# Side-chain swaps in a nanobody against a Pseudonocardia PASTA domain protein

The target, a PASTA domain-containing protein from Pseudonocardia (possibly one domain of it): MPRRRIALALLAVAGIAGCASSGPTWTMPDVVGQNLQAAQDAVQQPTGFEVRVTTRDLSGADRTQVEDVEWRVCTQTPEPGAEITRESMVDLGVVRQAEDC

The starting nanobody: EVQLVESGGGLVQPGGSLRLSCAASGGIFSTAVMGWFRQAPGKEREFVAAIKVSRSLPAYADSVKGRFTISADNSKNTAYLQMNSLKPEDTAVYYCAKKDDNSEFDWGQGTLVTVSS

Here is the predicted structure of the unmutated complex.
């Protein structure tokens, strides 16, 4: 018995209106190697504090960063030069100043 | 619930000064970011100034740098915007705003500033 499959699917791709984030955009600075206070200031002060910054203890011990100057940035997301907006979540991976990354 | 009460708006001549106040209640003031935004008729709300209260660290829009000064008084849970050398283009409703880290801003009701001859 012959199986006839006639599938002519003309998919008209409707133009997708981009999801525009409203408001200003900024450029992510390079903050690796800075102390955590300087790094947060470099992200937040030019952005009017609209961009959120989270931190993560890279040792895995989940230590709280009470004195930001005692911590050093080892990783950043997003990378330097990336576009950030008020919807962005900036993540800084940190260790204490004397610790290796 | 955060509540923000702006005061100090009014009519002023070009070159004049005004001081806006924003009394905050609810949440923690000492670790907050306090801000001022403004909206002129027919325009989008724009950033004016903000301060990270814990470190007295300010930020300003380029259009107001050197003319406006933001400050905060922890003992009164109040932020201030000193506006000097006012221009007609500073005419707007000024909104106080407050946020904690990782939150969105809470907003006041606004106070009108009119700069006109």
């Amino acid at each position: 018995m012959p199986r006839r499959r006639i599938a002519l699917a003309l998919l008209a791709v409707a133009g997708i209106a981009g999801c525009a984030s409203s408001g200003p955009t900024w450029t992510m600075p390079d903050v690796v190697g800075q102390n955590l206070q300087a790094a947060q200031d470099a992200v937040q002060q030019p952005t009017g504090f609209e961009v959120r910054v989270t931190t993560r203890d890279l040792s895995g011990a989940d230590r709280t960063q009470v004195e930001d100057v005692e911590w050093r940035v080892c990783t950043q997301t997003p990378e330097p030069g990336a576009e950030i907006t008020r919807e962005s979540m900036v993540d800084l991976g940190v260790v204490r100043q004397a610790e290796d990354c | 619930e955060v509540q923000l009460v702006e005061s100090g708006g009014g009519l002023v001549q070009p070159g004049g000064s005004l001081r806006l106040s924003c009394a905050a209640s609810g949440g923690i003031f000492s670790t907050a970011v306090m801000g001022w935004f403004r909206q002129a008729p027919g325009k989008e709300r724009e950033f004016v100034a903000a301060i990270k209260v814990s470190r007295s660290l300010p930020a300003y829009a380029d259009s107001v740098k050197g003319r406006f000064t933001i400050s905060a008084d922890n003992s009164k849970n109040t932020a201030y915007l000193q506006m000097n050398s006012l221009k007609p283009e500073d005419t707007a409703v000024y909104y106080c705003a407050k946020k904690d880290d990782n939150s969105e801003f809470d907003w006041g009701q606004g106070t009108l500033v009119t700069v006109s001859s």

The site ran from a target helix bearing Q37, D41, Q44 and Q45, through a loop containing G48, F49 and E50, into a strand with R52, V53 and T54. Residues are numbered sequentially along each chain, not by an antibody scheme.

All structures and binding outcomes here were predicted by computer, and none was measured. Each mutant carried one swap in the nanobody and was compared with the parent sequence, the best design up to that point.

## 1. L57I

L57, in CDR2, lay against the target's D41, Q45 and F49. With isoleucine there, the mutant underperformed badly in silico and could not be placed reliably on the target. Isoleucine is as large as leucine but branches nearer the backbone, so shape probably mattered.

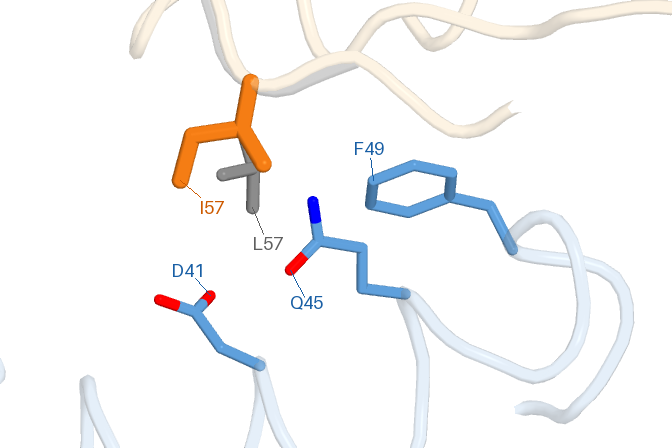
L57I overlaid on the parent's pose near target D41, Q45 and F49, with the old side chain gray, the new one orange and target residues blue. The close-ups each come from a single predicted structure, whose polar contacts are dashed; the text goes by what most predictions agree on, which may be fewer bonds.

## 2. K52F

K52, also in CDR2, rested on the target's F49. Phenylalanine was strongly disfavored by the calculation, which found no dependable binding arrangement. Two aromatic rings can pair well, but this space may have required lysine's long, flexible chain.

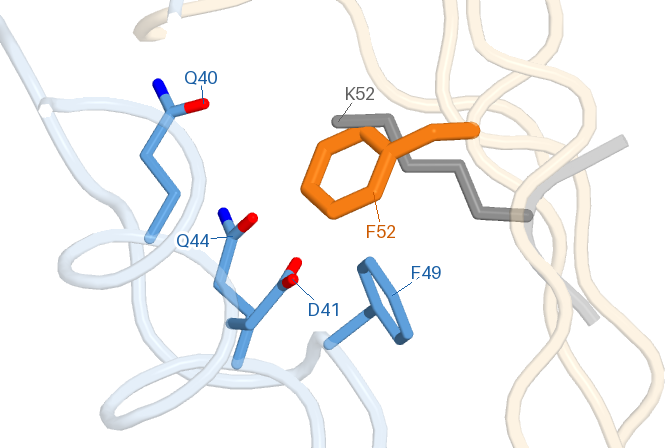
K52F beside target Q40, D41, Q44 and F49.

## 3. S103M

S103, in CDR3, only grazed the target's R52. Methionine came out about level in the prediction and was not kept. It too merely brushed R52, so its extra length apparently found little use. Elsewhere, the nanobody's K99 gained contact with target F49, and its N102 hydrogen-bonded to the backbone of target V53, without net benefit.

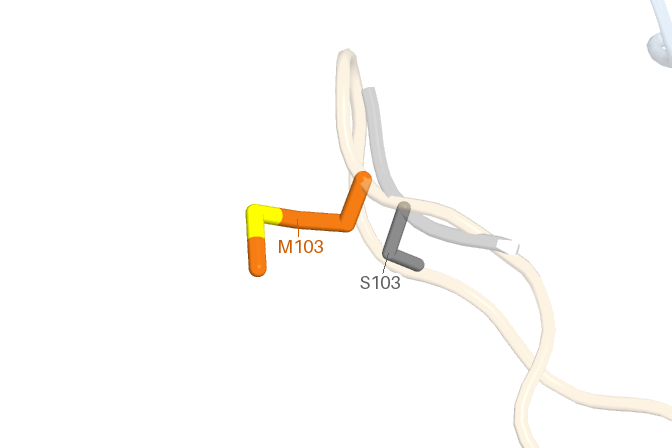
S103M, with no target residue near enough to draw.

## 4. A50P

A50, in CDR2, sat against the target's F49. The proline mutant came out far behind in the prediction, with no trustworthy placement. Proline restricts the backbone and removes its hydrogen-bond donor, which may have distorted this part of the binding face.

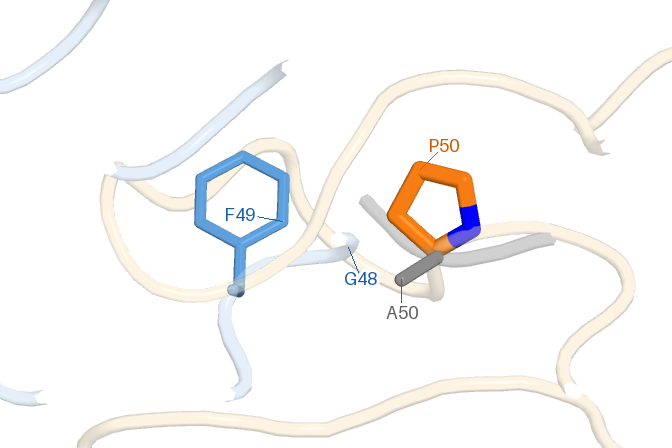
A50P superimposed on the parent's pose, with target G48 and F49.

## 5. R55W

R55, in CDR2, leaned on the target's Q37 and formed a salt bridge with its D41. Tryptophan was computed to be highly unfavorable, and the complex became uncertain. A neutral ring cannot replace a charge pair, which was probably the main loss.

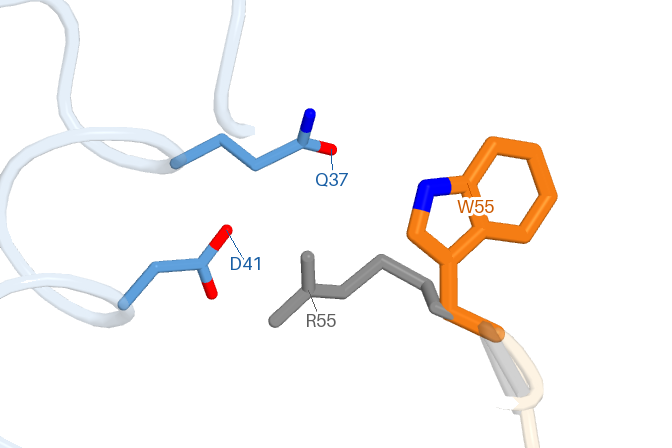
R55W set on the parent's pose next to target Q37 and D41.

## 6. F105L

F105, in CDR3, lay against the target's E50. The leucine mutant underperformed in silico. L105 held no consistent target contact, the nanobody shifted, and its framework residue F37 also lost E50. The broad ring had likely helped seat both nanobody residues against the glutamate.

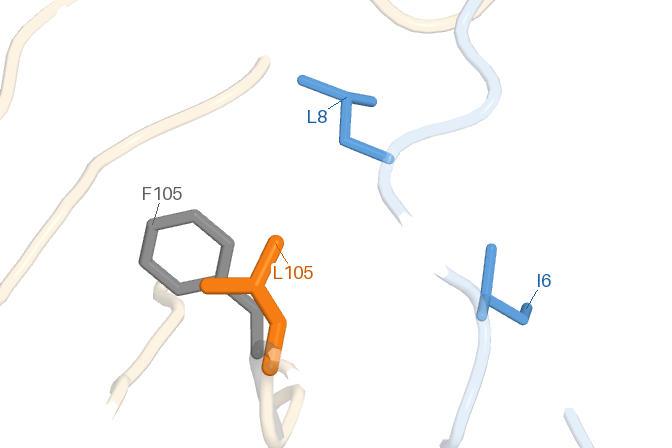
F105L, with the parent overlaid on the mutant's pose and target I6 and L8 drawn.

## 7. S103T

This swap added a methyl group to the CDR3 serine that brushed target R52. The mutant outperformed the parent sequence in silico and replaced it. T103 still hardly reached R52, but two hydrogen bonds appeared: nanobody R55 to target Q37, and a backbone-to-backbone bond from nanobody D101 to target V53. Threonine's branching, which serine and methionine lack, may have steadied CDR3 beside the target strand.

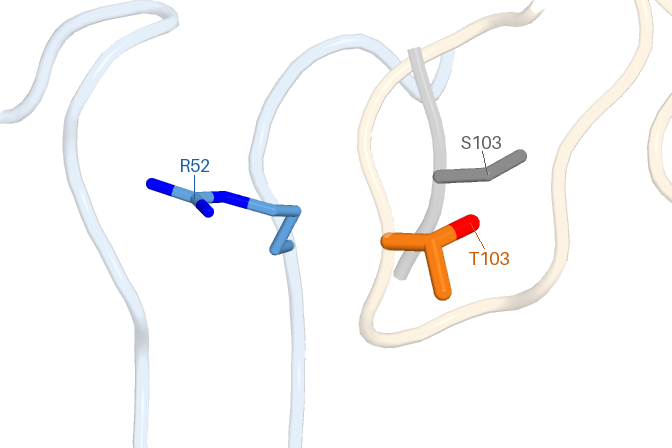
S103T near target R52.

## 8. V33W

V33, in CDR1, touched the target's F49. The calculation heavily disfavored tryptophan and gave no credible pose. Several nanobody side chains already surrounded F49, so there was probably no room for a double ring.

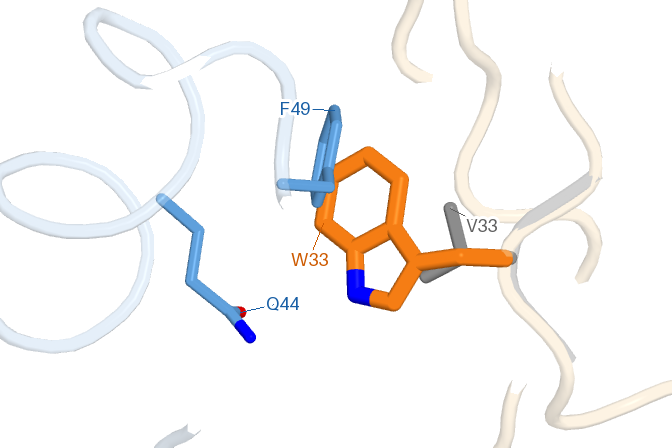
V33W overlaid on the parent's pose, with target Q44 and F49.

## 9. K99P

K99, in CDR3, hydrogen-bonded to the backbone of target F49. Proline was computed to be very unfavorable, leaving the nanobody's position unresolved. It cannot donate that bond and may also have bent the base of the loop.

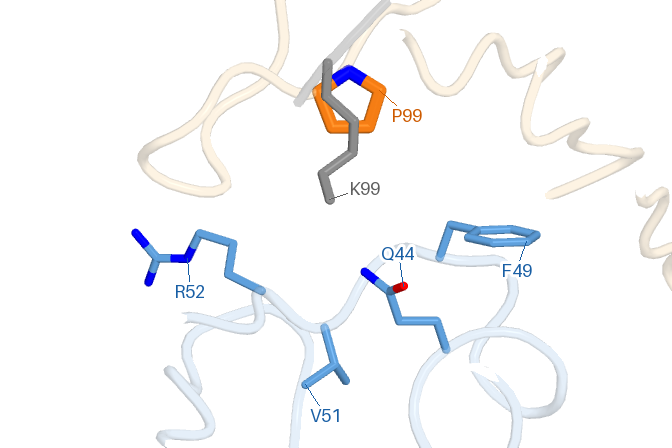
K99P shown in the parent's pose near target Q44, F49, V51 and R52.

## 10. V33I

Here the CDR1 valine against target F49 grew by one carbon. The mutant came out ahead in the prediction and became the parent sequence. I33 kept the F49 contact, and nanobody K52 gained a hydrogen bond to target Q44. Isoleucine plausibly filled a small gap that tryptophan had overfilled.

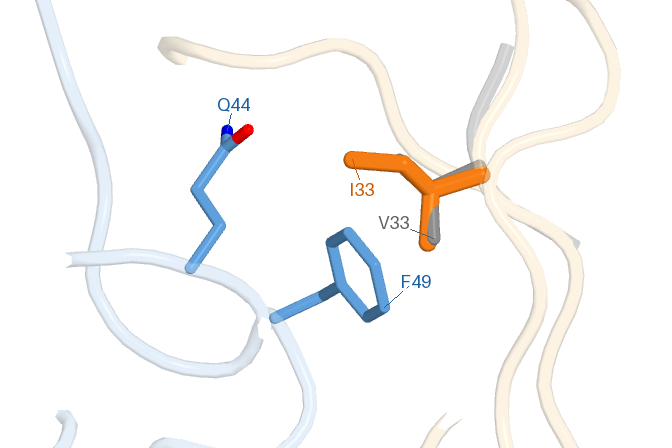
V33I beside target Q44 and F49.

## 11. L57D

Aspartate replaced the CDR2 leucine that touched target D41, Q45 and F49. This mutant fell far behind in the prediction. D57 hydrogen-bonded to Q45 but brought a negative charge close to D41. Nanobody F105 gained contact with F49, while A59 lost it, and nanobody E104 lost a salt bridge to target R52. Repulsion and the loss of leucine's nonpolar shape likely outweighed the new contacts.

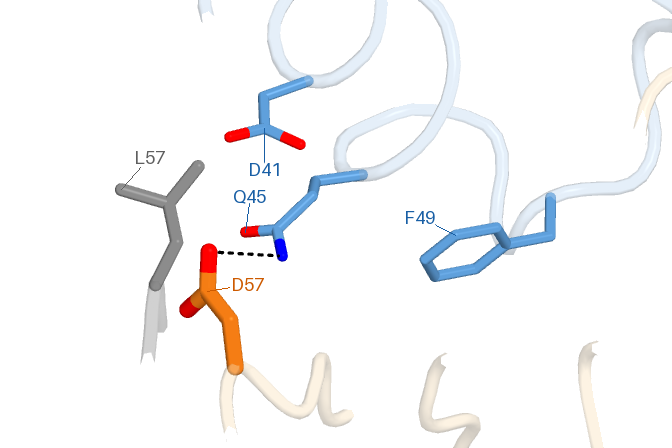
L57D among target D41, Q45 and F49.

## 12. N102D

N102, in CDR3, rested on the target's T54. Aspartate was favored by the calculation, and this mutant became the parent sequence. D102 only skimmed target R52, V53, T54 and M89, so the contacts did not explain the gain. General attraction to the positive R52 was one possibility.

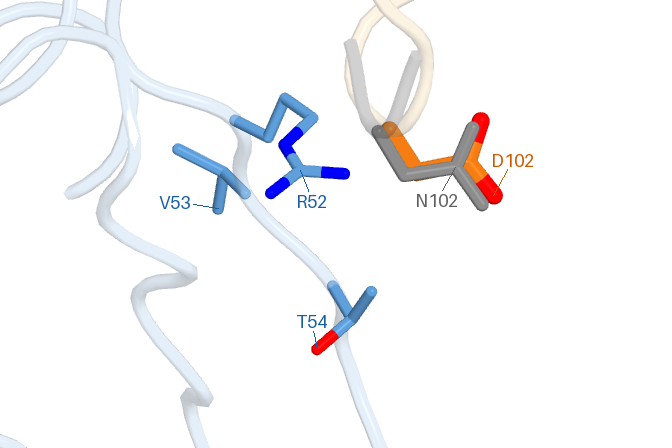
N102D near target R52, V53 and T54, with the parent overlaid on the mutant's pose.

## 13. K52T

By now, nanobody K52 both touched target F49 and hydrogen-bonded to Q44. The threonine mutant greatly underperformed in silico and lacked a reliable pose. Threonine was probably too short for both jobs. Taken with K52F, this suggested a need for reach, flexibility and a polar tip together.

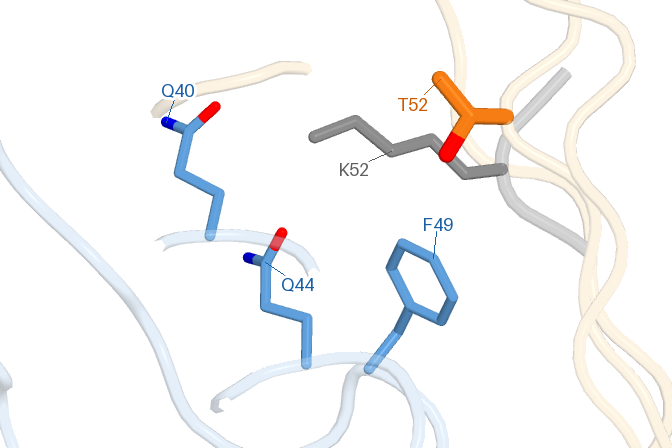
K52T beside target Q40, Q44 and F49.

## 14. A50V

In this parent, nanobody A50 made only glancing contact with target G48 and F49. Valine was computed to be strongly unfavorable, and no convincing complex emerged. Like proline, it is bulkier than alanine, so the light contact may have concealed a tight space.

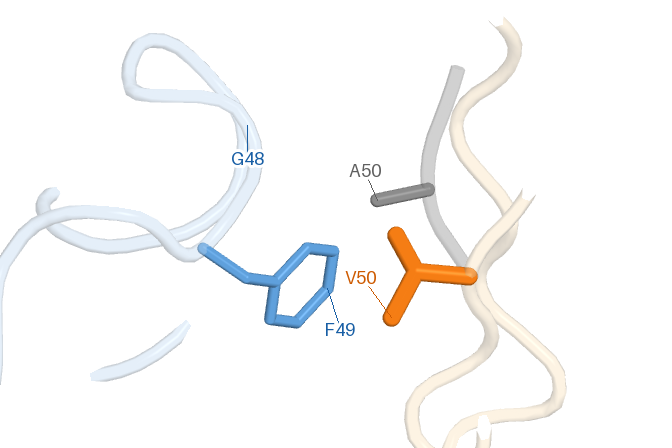
A50V superimposed on the parent's pose near target G48 and F49.

## 15. E104L

E104, in CDR3, by this point barely reached the target's R52. Leucine made essentially no difference in silico, so glutamate stayed. L104 settled against R52, perhaps trading a loose charge attraction for a nonpolar contact of similar value.

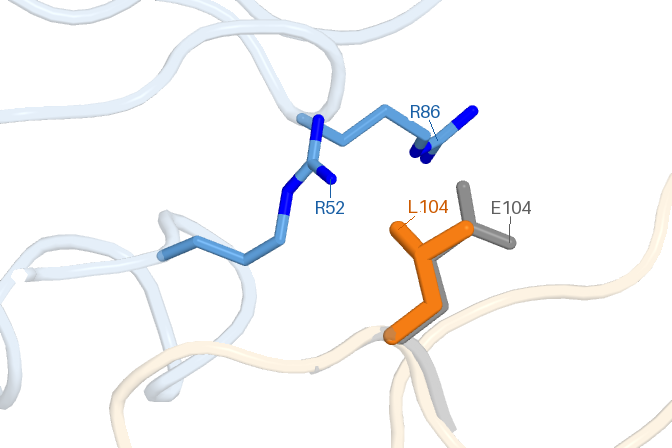
E104L with target R52 and R86.

## 16. P58K

P58, in CDR2, hydrogen-bonded through its backbone to target Q45. Lysine was computed to be roughly neutral and was not carried forward. K58 made the same bond, which probably depended little on the side chain.

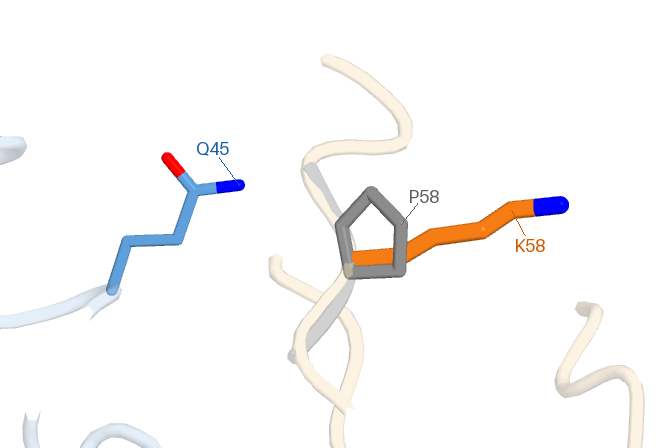
P58K next to target Q45.

## 17. D102Y

Nanobody D102 lightly touched target R52, V53, T54 and M89. The tyrosine mutant came out behind in the prediction. Its ring made the same faint contacts, leaving the cause unclear, although losing a helpful negative charge would agree with N102D.

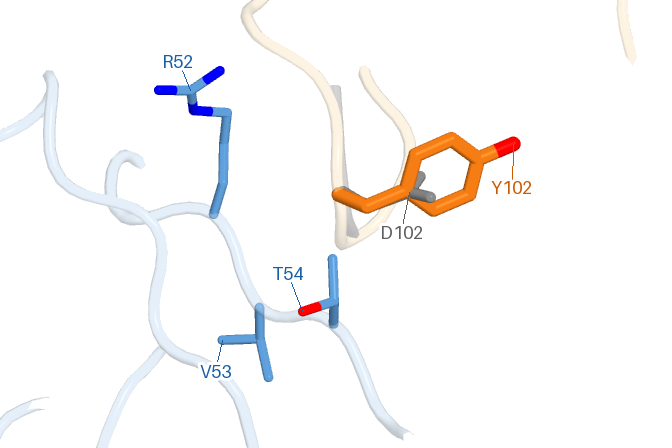
D102Y near target R52, V53 and T54.

## The resulting nanobody

The best design carried S103T, V33I and N102D. It far outperformed the starting nanobody in silico, and its interface was predicted with confidence.

Its sequence: EVQLVESGGGLVQPGGSLRLSCAASGGIFSTAIMGWFRQAPGKEREFVAAIKVSRSLPAYADSVKGRFTISADNSKNTAYLQMNSLKPEDTAVYYCAKKDDDTEFDWGQGTLVTVSS

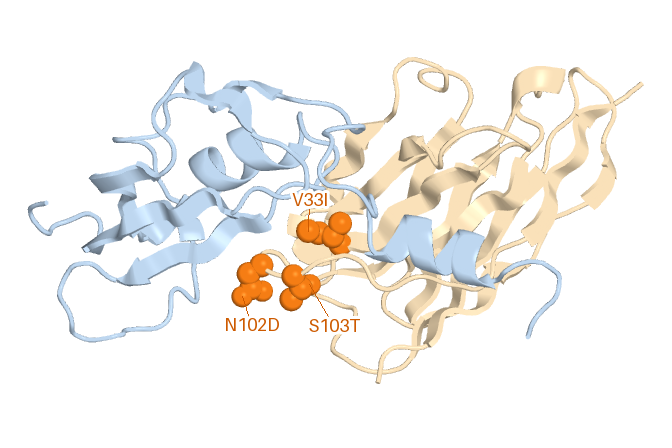
The whole final complex, with the target pale blue, the nanobody pale orange and the side chains changed from the start as orange spheres.

## What the target wants from a binder

The predictions favored a close-fitting enclosure around target F49, built from nanobody I33, K52, L57 and A59, with K99 bonding to the F49 backbone. Position 33 did best with a medium, branched hydrophobic side chain, 57 with leucine and neighboring 50 with small alanine.

Along the target helix, they favored a positive R55 opposite D41 and a long, polar-tipped K52 reaching Q44. Nanobody position 58 held Q45 through its backbone and tolerated lysine. At the target loop, the nanobody's aromatic F37 and F105 lay against E50, and its F47 against G48, though only F105 was varied.

In CDR3, D101 bonded to target Q44 and the V53 backbone. Beside it, the calculation preferred aspartate at 102 and threonine at 103, despite their faint contacts, while 104 accepted glutamate or leucine.

The predictions argued against bulky rings at nanobody positions 33, 52, 55 and 102, proline at 50 or 99, and even modest enlargement at 50. They also disfavored shortening K52 or F105, moving the branch of L57, and placing a negative charge beside target D41.